# Reading a nanobody interface with a PadR domain

The target is a PadR N-terminal domain-containing transcription regulator from Clostridia, possibly just one domain of that protein.

Target sequence: MMKKGIVTKYKINRLDYLILITLDRLNMTDCYRSMTITEIMSENEYALGVRTNVYKRIKKLIELGYIKKGVIDNHADTFYITEVGKKII

Starting nanobody (VHH, 120 residues): QVKLQQSGGGLVQPGGSLRLSCAASESISSSYPIGWYRQAPGNQRELVATITSSGRIYYADSVKGRFTISRDNAKNTVYLQMNNLEPGDTAVYYCNLLDRRYGSPRKDYWGQGTQVTVSS

Predicted structure:
Amino acid sequence: MMKKGIVTKYKINRLDYLILITLDRLNMTDCYRSMTITEIMSENEYALGVRTNVYKRIKKLIELGYIKKGVIDNHADTFYITEVGKKII
Amino acid sequence: QVKLQQSGGGLVQPGGSLRLSCAASESISSSYPIGWYRQAPGNQRELVATITSSGRIYYADSVKGRFTISRDNAKNTVYLQMNNLEPGDTAVYYCNLLDRRYGSPRKDYWGQGTQVTVSS
């Protein structure tokens, strides 16, 4: 029996999942413990595809509240996973 | 392996000041940033202040204007000057280095902790 309450699941794609898992595995969970896009891509041996697409997914994950921006490090934005984001992976 | 040695805590009355020190066993001038965390009993560890490798500084809202983070690269030491202390600042304070140097294993190094108690 499907759950009552008619809850629409938020759908994240495979790239979203890989980004979130990378941040969670490395314990990047507050504004100091955060990674640049280059670092996220390097941790995945650049198998995440092109930087511009990774950036688009990060913006979406921020809108969903799964990721937040951290401190700027050497002029680059950084990102970390939220408690809400940890729950969906 | 980096070792972080803390000093400087203690018991102080409200409105008082303390200075915490965190000395690293190797040079931190080429390391990624050092941060200060604190943990009160029954609470999760929370970020207090950080200074990035570029020298940018972040403070938690609860300590802005009262706490100052600084570093002395010649001594491989980071300081947290805590002024106008309140009972809510009572916690064990930890320094942390997240080693993000290129080519290094990503390692998380913690100091041993320093108790700060603000009580009349």

Every structure and outcome here is a prediction model's view of the interface, and none is a laboratory measurement. The starting design has no reliably predicted position on the target. Each mutant is built on and compared with the incumbent, the best design so far. Numbering runs sequentially along each chain, not by an antibody scheme. Residues belong to the binder unless marked as the target's.

## 1. Gly35Thr

The Gly35Thr mutant is predicted to lose affinity for the target. The edit puts a branched side chain at a CDR1 position that had none. Neither design docks convincingly, so contacts cannot explain the loss, and the start remains the incumbent.

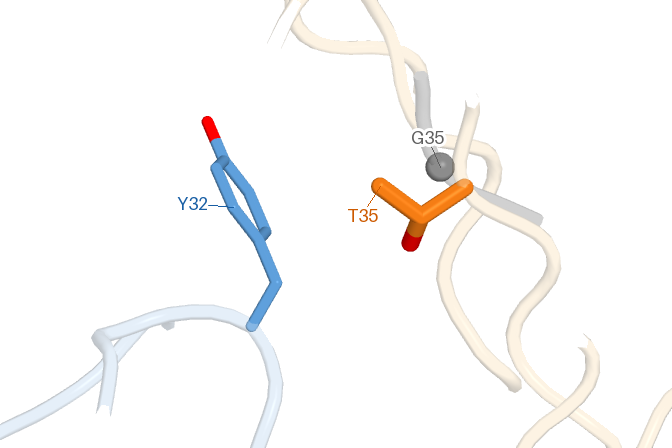
Gly35Thr beside target Tyr32, with the old side chain gray, the new one orange and target residues blue. Each close-up shows one of several predicted models, with close polar atoms joined by dashes; the text follows the consensus of the predictions, so the two can differ.

## 2. Tyr58Arg and Leu97Arg

With Tyr58Arg and Leu97Arg, the binder is expected to bind about as well as the incumbent. Positive charges replace an aromatic ring in CDR2 and an aliphatic side chain in CDR3. The placement stays uncertain, and neither edit is kept.

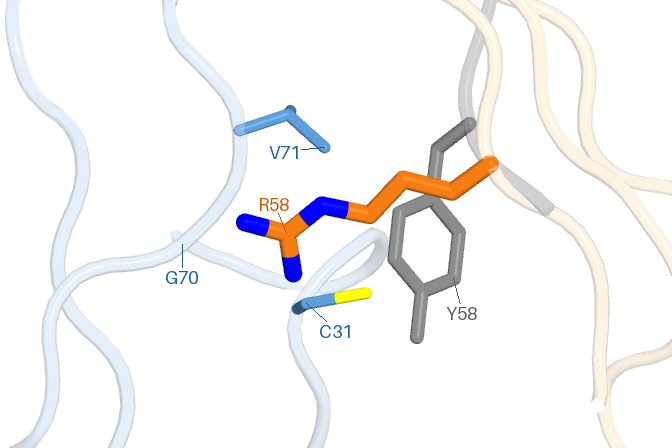
Tyr58Arg with target Cys31, Gly70 and Val71.

## 3. Arg100Tyr

Once Arg100Tyr is in the sequence, predicted affinity is lower. CDR3 gives up a flexible cation for a neutral ring. The charge may be useful, but without a dependable pose we cannot name a partner for it. Arg100 stays.

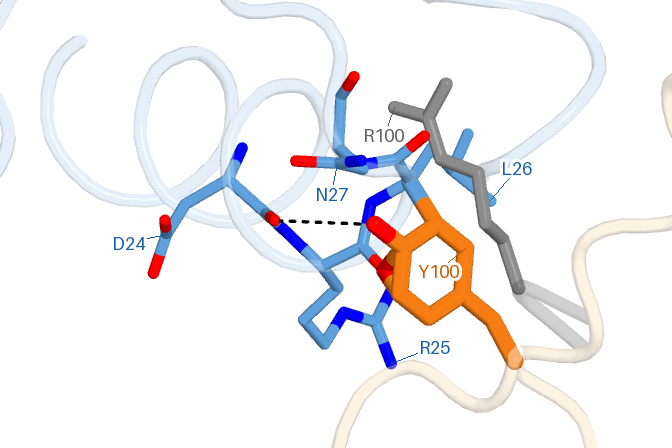
Arg100Tyr with target Asp24, Arg25, Leu26 and Asn27, the old binder laid onto the new pose.

## 4. Tyr58Asn and Pro105Arg

The mutant carrying Tyr58Asn and Pro105Arg is predicted to keep roughly the incumbent's affinity. A smaller polar residue enters CDR2, and CDR3 exchanges a rigid proline for a long, charged side chain. No clear binding mode emerges, and both edits are dropped.

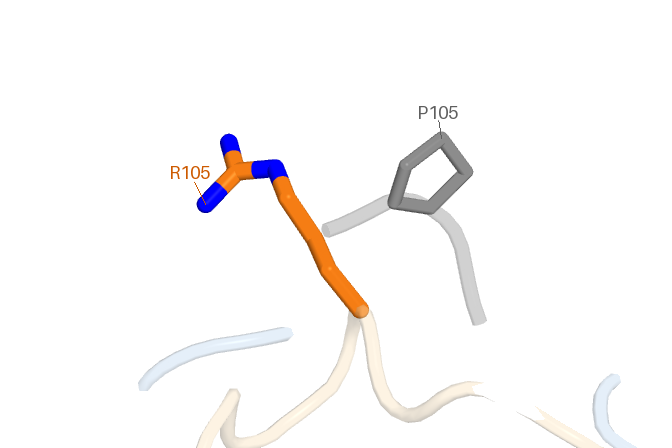
Pro105Arg, with no target residue close enough to draw.

## 5. Pro33Ile, Arg56Leu and Tyr58Val

With Pro33Ile, Arg56Leu and Tyr58Val, the modelled binder holds the target less well. These aliphatic residues in CDR1 and CDR2 leave the pose unresolved, and we cannot tell which edit does the harm. The incumbent stands.

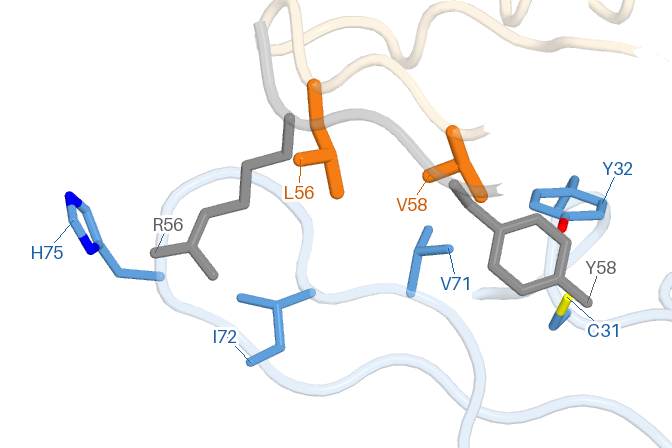
Tyr58Val and Arg56Leu with target Cys31, Tyr32, Val71, Ile72 and His75.

## 6. Pro33Ser

Once Pro33Ser is in place, computed affinity is essentially unchanged. Where the proline had no assignable contacts, Ser33 in CDR1 rests against target Tyr32 and hydrogen-bonds to it through the backbone. A more definite pose need not mean better predicted binding, and the edit is not kept.

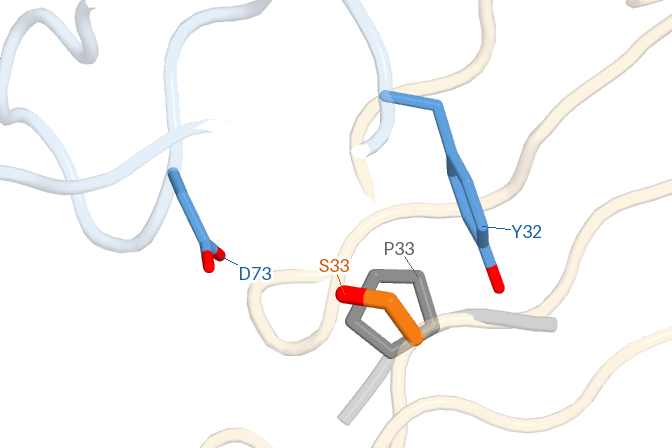
Pro33Ser with target Tyr32 and Asp73.

## 7. Ile34Val, Ser54Asp and Arg106Pro

The mutant combining Ile34Val, Ser54Asp and Arg106Pro is predicted to gain a great deal of affinity. It becomes the incumbent.

The binder now has a defined position. Val34 in CDR1 just grazes target Tyr32. Asp54 in CDR2 lies against target Asn74 and hydrogen-bonds to the backbone of target Asn74 and His75, at the price of sitting near the like charge of target Asp73. Pro106 in CDR3 meets target Met28, a nonpolar partner suited to its ring.

A carboxylate is a good acceptor for backbone amides, and proline can stiffen a loop. Either could help, but the three edits arrive together and share the credit.

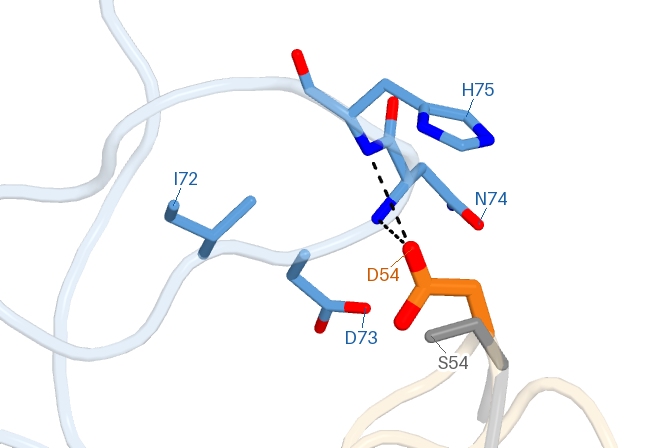
Ser54Asp with target Ile72, Asp73, Asn74 and His75.

## 8. Val34Lys, Gly35Asn and Asp54Ser

With Val34Lys, Gly35Asn and Asp54Ser, predicted binding is far weaker. The pose becomes uncertain again, so the light touches of Val34 and Gly35 on target Tyr32 and the hydrogen bonds of Asp54 can no longer be traced.

Position 34 typically points into the nanobody core, where lysine would fit poorly. Asn35 may crowd the target's tyrosine, and Ser54 lacks the carboxylate. Any of these could be responsible, and none is kept.

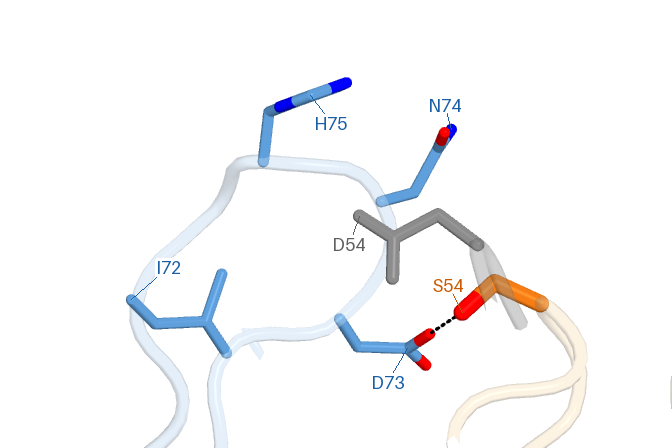
Asp54Ser with target Ile72, Asp73, Asn74 and His75.

## 9. Asp99Glu, Pro105Gly and Asp108Thr

Once Asp99Glu, Pro105Gly and Asp108Thr are in CDR3, predicted affinity is higher. This mutant takes over as incumbent.

Position 99 has no lasting target contact before or after. Pro105 lay against target Leu26, whereas Gly105 makes a backbone hydrogen bond to target Glu43, plausibly using the amide hydrogen that proline lacks. Thr108 gives up the aspartate's salt bridge to target Arg33 and only brushes target Met28.

Target Arg33 finds other partners, a hydrogen bond from framework Tyr37 and packing from Trp110, while Arg56 leaves target Ile72. A salt bridge can thus be lost in a rearrangement that is favorable overall.

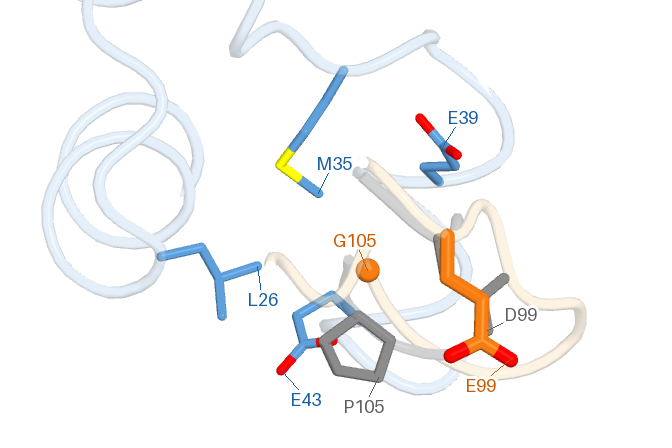
Pro105Gly and Asp99Glu with target Leu26, Met35, Glu39 and Glu43, the old binder laid onto the new pose.

## 10. Ser53His, Arg100Ile and Gly105Asn

The mutant with Ser53His, Arg100Ile and Gly105Asn is expected to lose much of its affinity. It no longer docks reliably and is discarded.

In the incumbent, Ser53 in CDR2 hydrogen-bonds to target Asp73 through both backbone and side chain, and Gly105 bonds to target Glu43. Arg100 forms salt bridges with target Glu39 and Asp73 and a hydrogen bond to the backbone of target Ser34. Isoleucine can supply none of those polar links, which makes it a natural suspect, though it is not tested alone.

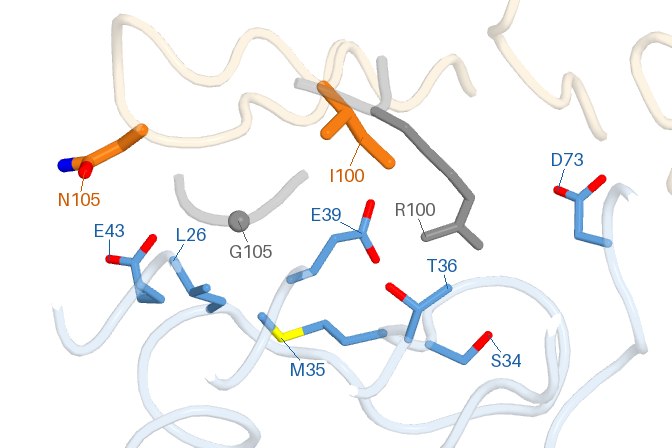
Arg100Ile and Gly105Asn with target Leu26, Ser34, Met35, Thr36, Glu39, Glu43 and Asp73, the mutant laid onto the earlier design's pose.

## 11. Thr50Glu and Tyr58Trp

With Thr50Glu and Tyr58Trp in CDR2, the modelled binder holds the target far less well. Glu50 still packs against target Tyr32, as the threonine did, and adds a salt bridge to target Arg33. Trp58 lies on target Tyr32, whereas Tyr58 lay on target Val71.

The whole pose shifts. Asn96 gains a hydrogen bond to target Arg33, but Pro33 loses its backbone bond to target Tyr32, and Tyr37 loses its hold on both residues. The larger side chains seem to disturb the fit around the target's tyrosine, and both edits are dropped.

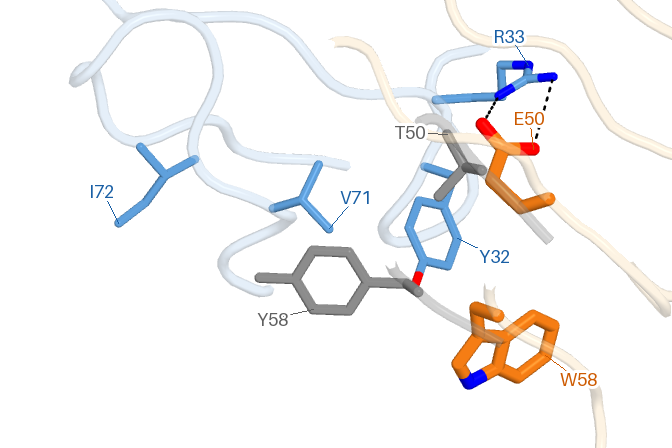
Thr50Glu and Tyr58Trp with target Tyr32, Arg33, Val71 and Ile72.

## 12. Tyr102Thr and Ser104Lys

Once Tyr102Thr and Ser104Lys are in CDR3, computed affinity rises. Both edits are carried forward.

Tyr102 only skimmed target Tyr46, and Thr102 has no persistent contact. Lys104, like the serine, makes glancing contact with target Glu39, Ser42 and Glu43. Direct contacts do not explain the gain, although a positive charge near this acidic helix may help at a distance.

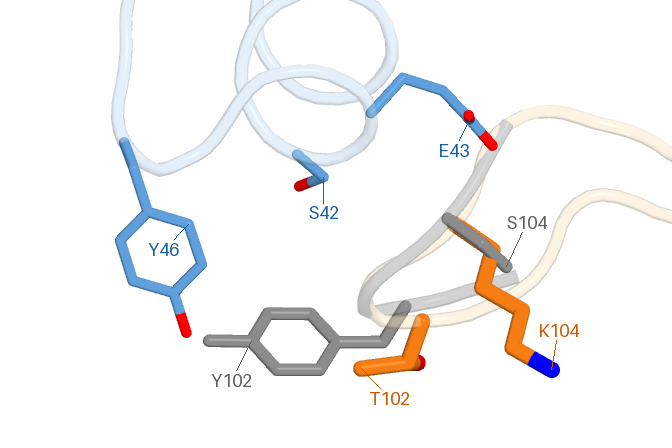
Ser104Lys and Tyr102Thr with target Ser42, Glu43 and Tyr46.

## 13. Gly103Leu, Gly105Asn and Pro106Met

The mutant bearing Gly103Leu, Gly105Asn and Pro106Met is predicted to lose affinity. Leu103 brushes target Ser42 and Glu43, little more than the glycine did. Asn105 preserves the backbone bond to target Glu43, so that bond does not require glycine. Met106 keeps the proline's packing on target Met35 and Glu39 and adds a backbone bond to target Glu43, but loses target Met28.

Elsewhere, Thr52 and Asp54 gain contacts with target Asp73, and Lys104 forms a salt bridge with target Glu45. Replacing two glycines and a proline may cost more in loop shape than these contacts return. The incumbent stands.

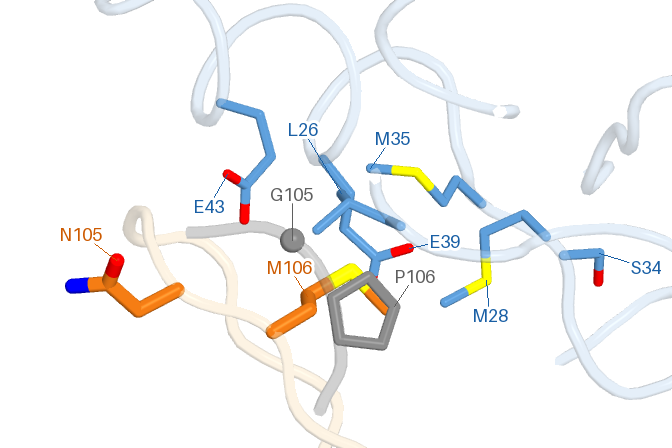
Pro106Met and Gly105Asn with target Leu26, Met28, Ser34, Met35, Glu39 and Glu43.

## 14. Ile57Gln

The Ile57Gln mutant is expected to bind the target better. It becomes the incumbent.

Neither residue at this CDR2 position makes sustained contact with the target. Elsewhere, Gly35 gains a backbone hydrogen bond to target Tyr32, and Trp110 comes away from target Arg33. The benefit appears indirect, perhaps a small adjustment in how the binder sits.

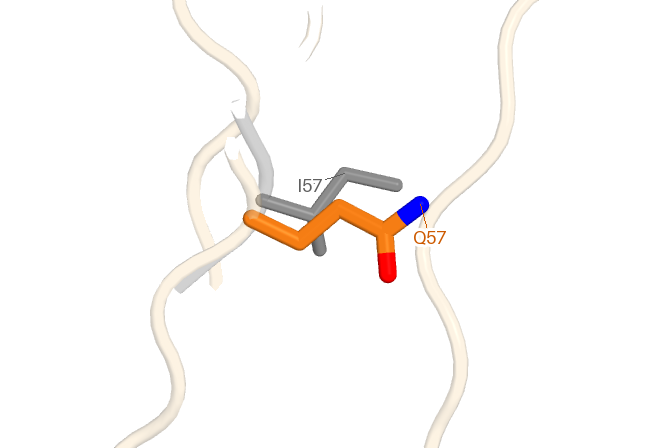
Ile57Gln, with no target residue near enough to show.

## 15. Ser53Arg, Gly105Asp and Pro106Arg

Once Ser53Arg, Gly105Asp and Pro106Arg are in the sequence, predicted affinity is far lower. Arg53 keeps the backbone bond to target Asp73, replaces the serine's side-chain bond with a salt bridge, and packs on target Asp73 and Asn74. Asp105 loses the bond to target Glu43, possibly through charge repulsion. Arg106 trades the proline's packing on target Met28, Met35 and Glu39 for contact with target Leu26 and a salt bridge to target Glu39.

Arg56 and Tyr58 pick up target Ile72, and Arg100 gains a hydrogen bond to target Ser34, but Leu98 leaves target Arg33. Despite the new charge pairs, none of the edits is kept.

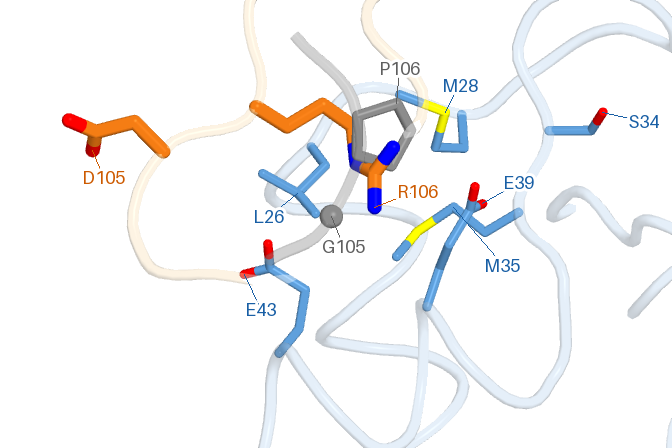
Pro106Arg and Gly105Asp with target Leu26, Met28, Ser34, Met35, Glu39 and Glu43.

## 16. Pro106Arg

The Pro106Arg mutant is predicted to lose a large amount of affinity. Proline stays, since this edit alone suffices for a loss like the previous one.

Arg106 still reaches target Met28 and Met35, adds target Leu26, and forms a salt bridge with target Glu39. Arg56 and Tyr58 again engage target Ile72, and Gly103 bonds through its backbone to target Ser42. However, Leu98 loses target Arg33, and Arg100 loses the backbone of target Ser34. Proline probably holds CDR3 in a shape that serves these neighbors.

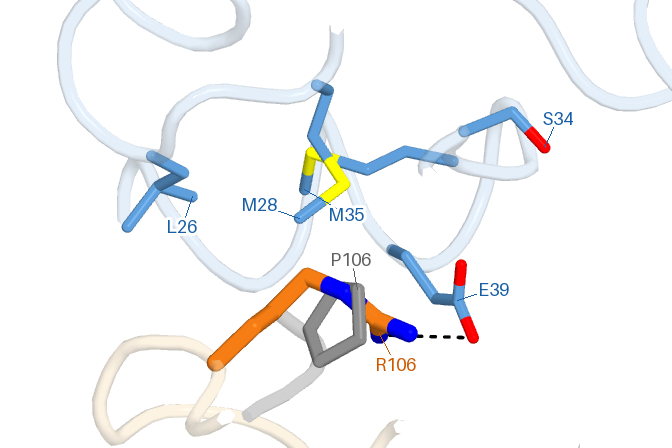
Pro106Arg with target Leu26, Met28, Ser34, Met35 and Glu39.

## 17. Ser53Asn and Lys104Leu

With Ser53Asn and Lys104Leu, modelled binding is weaker. Asn53 retains the backbone bond to target Asp73 but lacks the serine's side-chain bond. Leu104 skims target Glu39, Ser42 and Glu43 as lysine did, now without a complementary charge. Either loss could matter, and both edits are dropped.

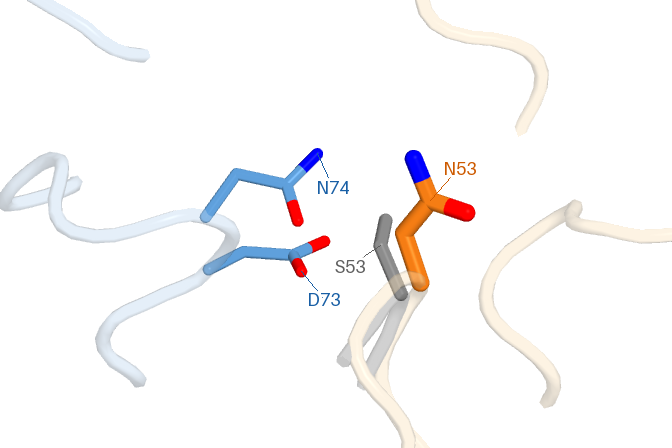
Ser53Asn with target Asp73 and Asn74.

## The final design and what the target wants

The best design overall is mutant 14. It carries Ile34Val, Ser54Asp, Ile57Gln, Asp99Glu, Tyr102Thr, Ser104Lys, Pro105Gly, Arg106Pro and Asp108Thr. It is predicted to bind far better than the start, through a confidently modelled interface.

Final sequence: QVKLQQSGGGLVQPGGSLRLSCAASESISSSYPVGWYRQAPGNQRELVATITSDGRQYYADSVKGRFTISRDNAKNTVYLQMNNLEPGDTAVYYCNLLERRTGKGPKTYWGQGTQVTVSS

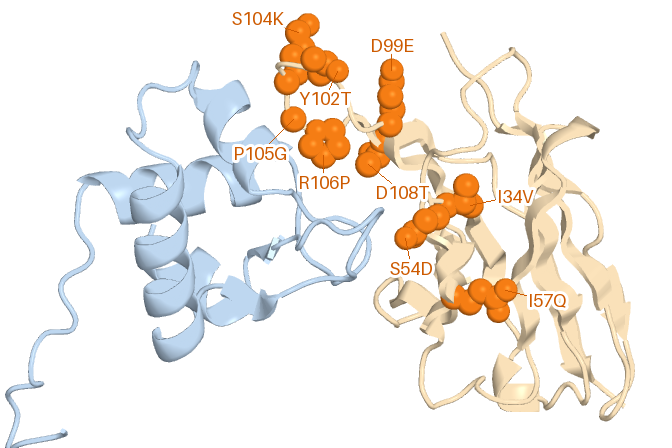
The final complex, with the target pale blue, the binder pale orange and side chains that differ from the start as orange spheres.

The predictions favor a close fit around target Tyr32. Pro33, Gly35, Asn96 and Leu98 hydrogen-bond to it through the backbone, while Tyr37, Leu47 and Thr50 add packing. Tyr37 also hydrogen-bonds to target Asp30 and Arg33, and Leu98 and Thr108 rest against that arginine. Small residues appear to suit positions 35 and 50.

Along the target loop from Val71 to Asn74, the favored arrangement has Thr52 and Tyr58 on target Val71, the small hydroxyl of Ser53 on target Asp73, and Asp54 against target Asn74. Every mutant replacing Ser53 fares worse, though each carries other edits.

In CDR3, the predictions favor a long cation, Arg100, spanning target Glu39 and Asp73. They also favor a backbone free to bond to target Glu43 at position 105, and a compact, rigid proline at 106 against target Met28 and Met35. Away from firm contacts, polar Gln57 is preferred to isoleucine, and Lys104 may suit the nearby acidic helix.

What the predictions discourage is extra bulk around target Tyr32, loss of Arg100 or Pro106, and salt bridges gained at the expense of the existing fit.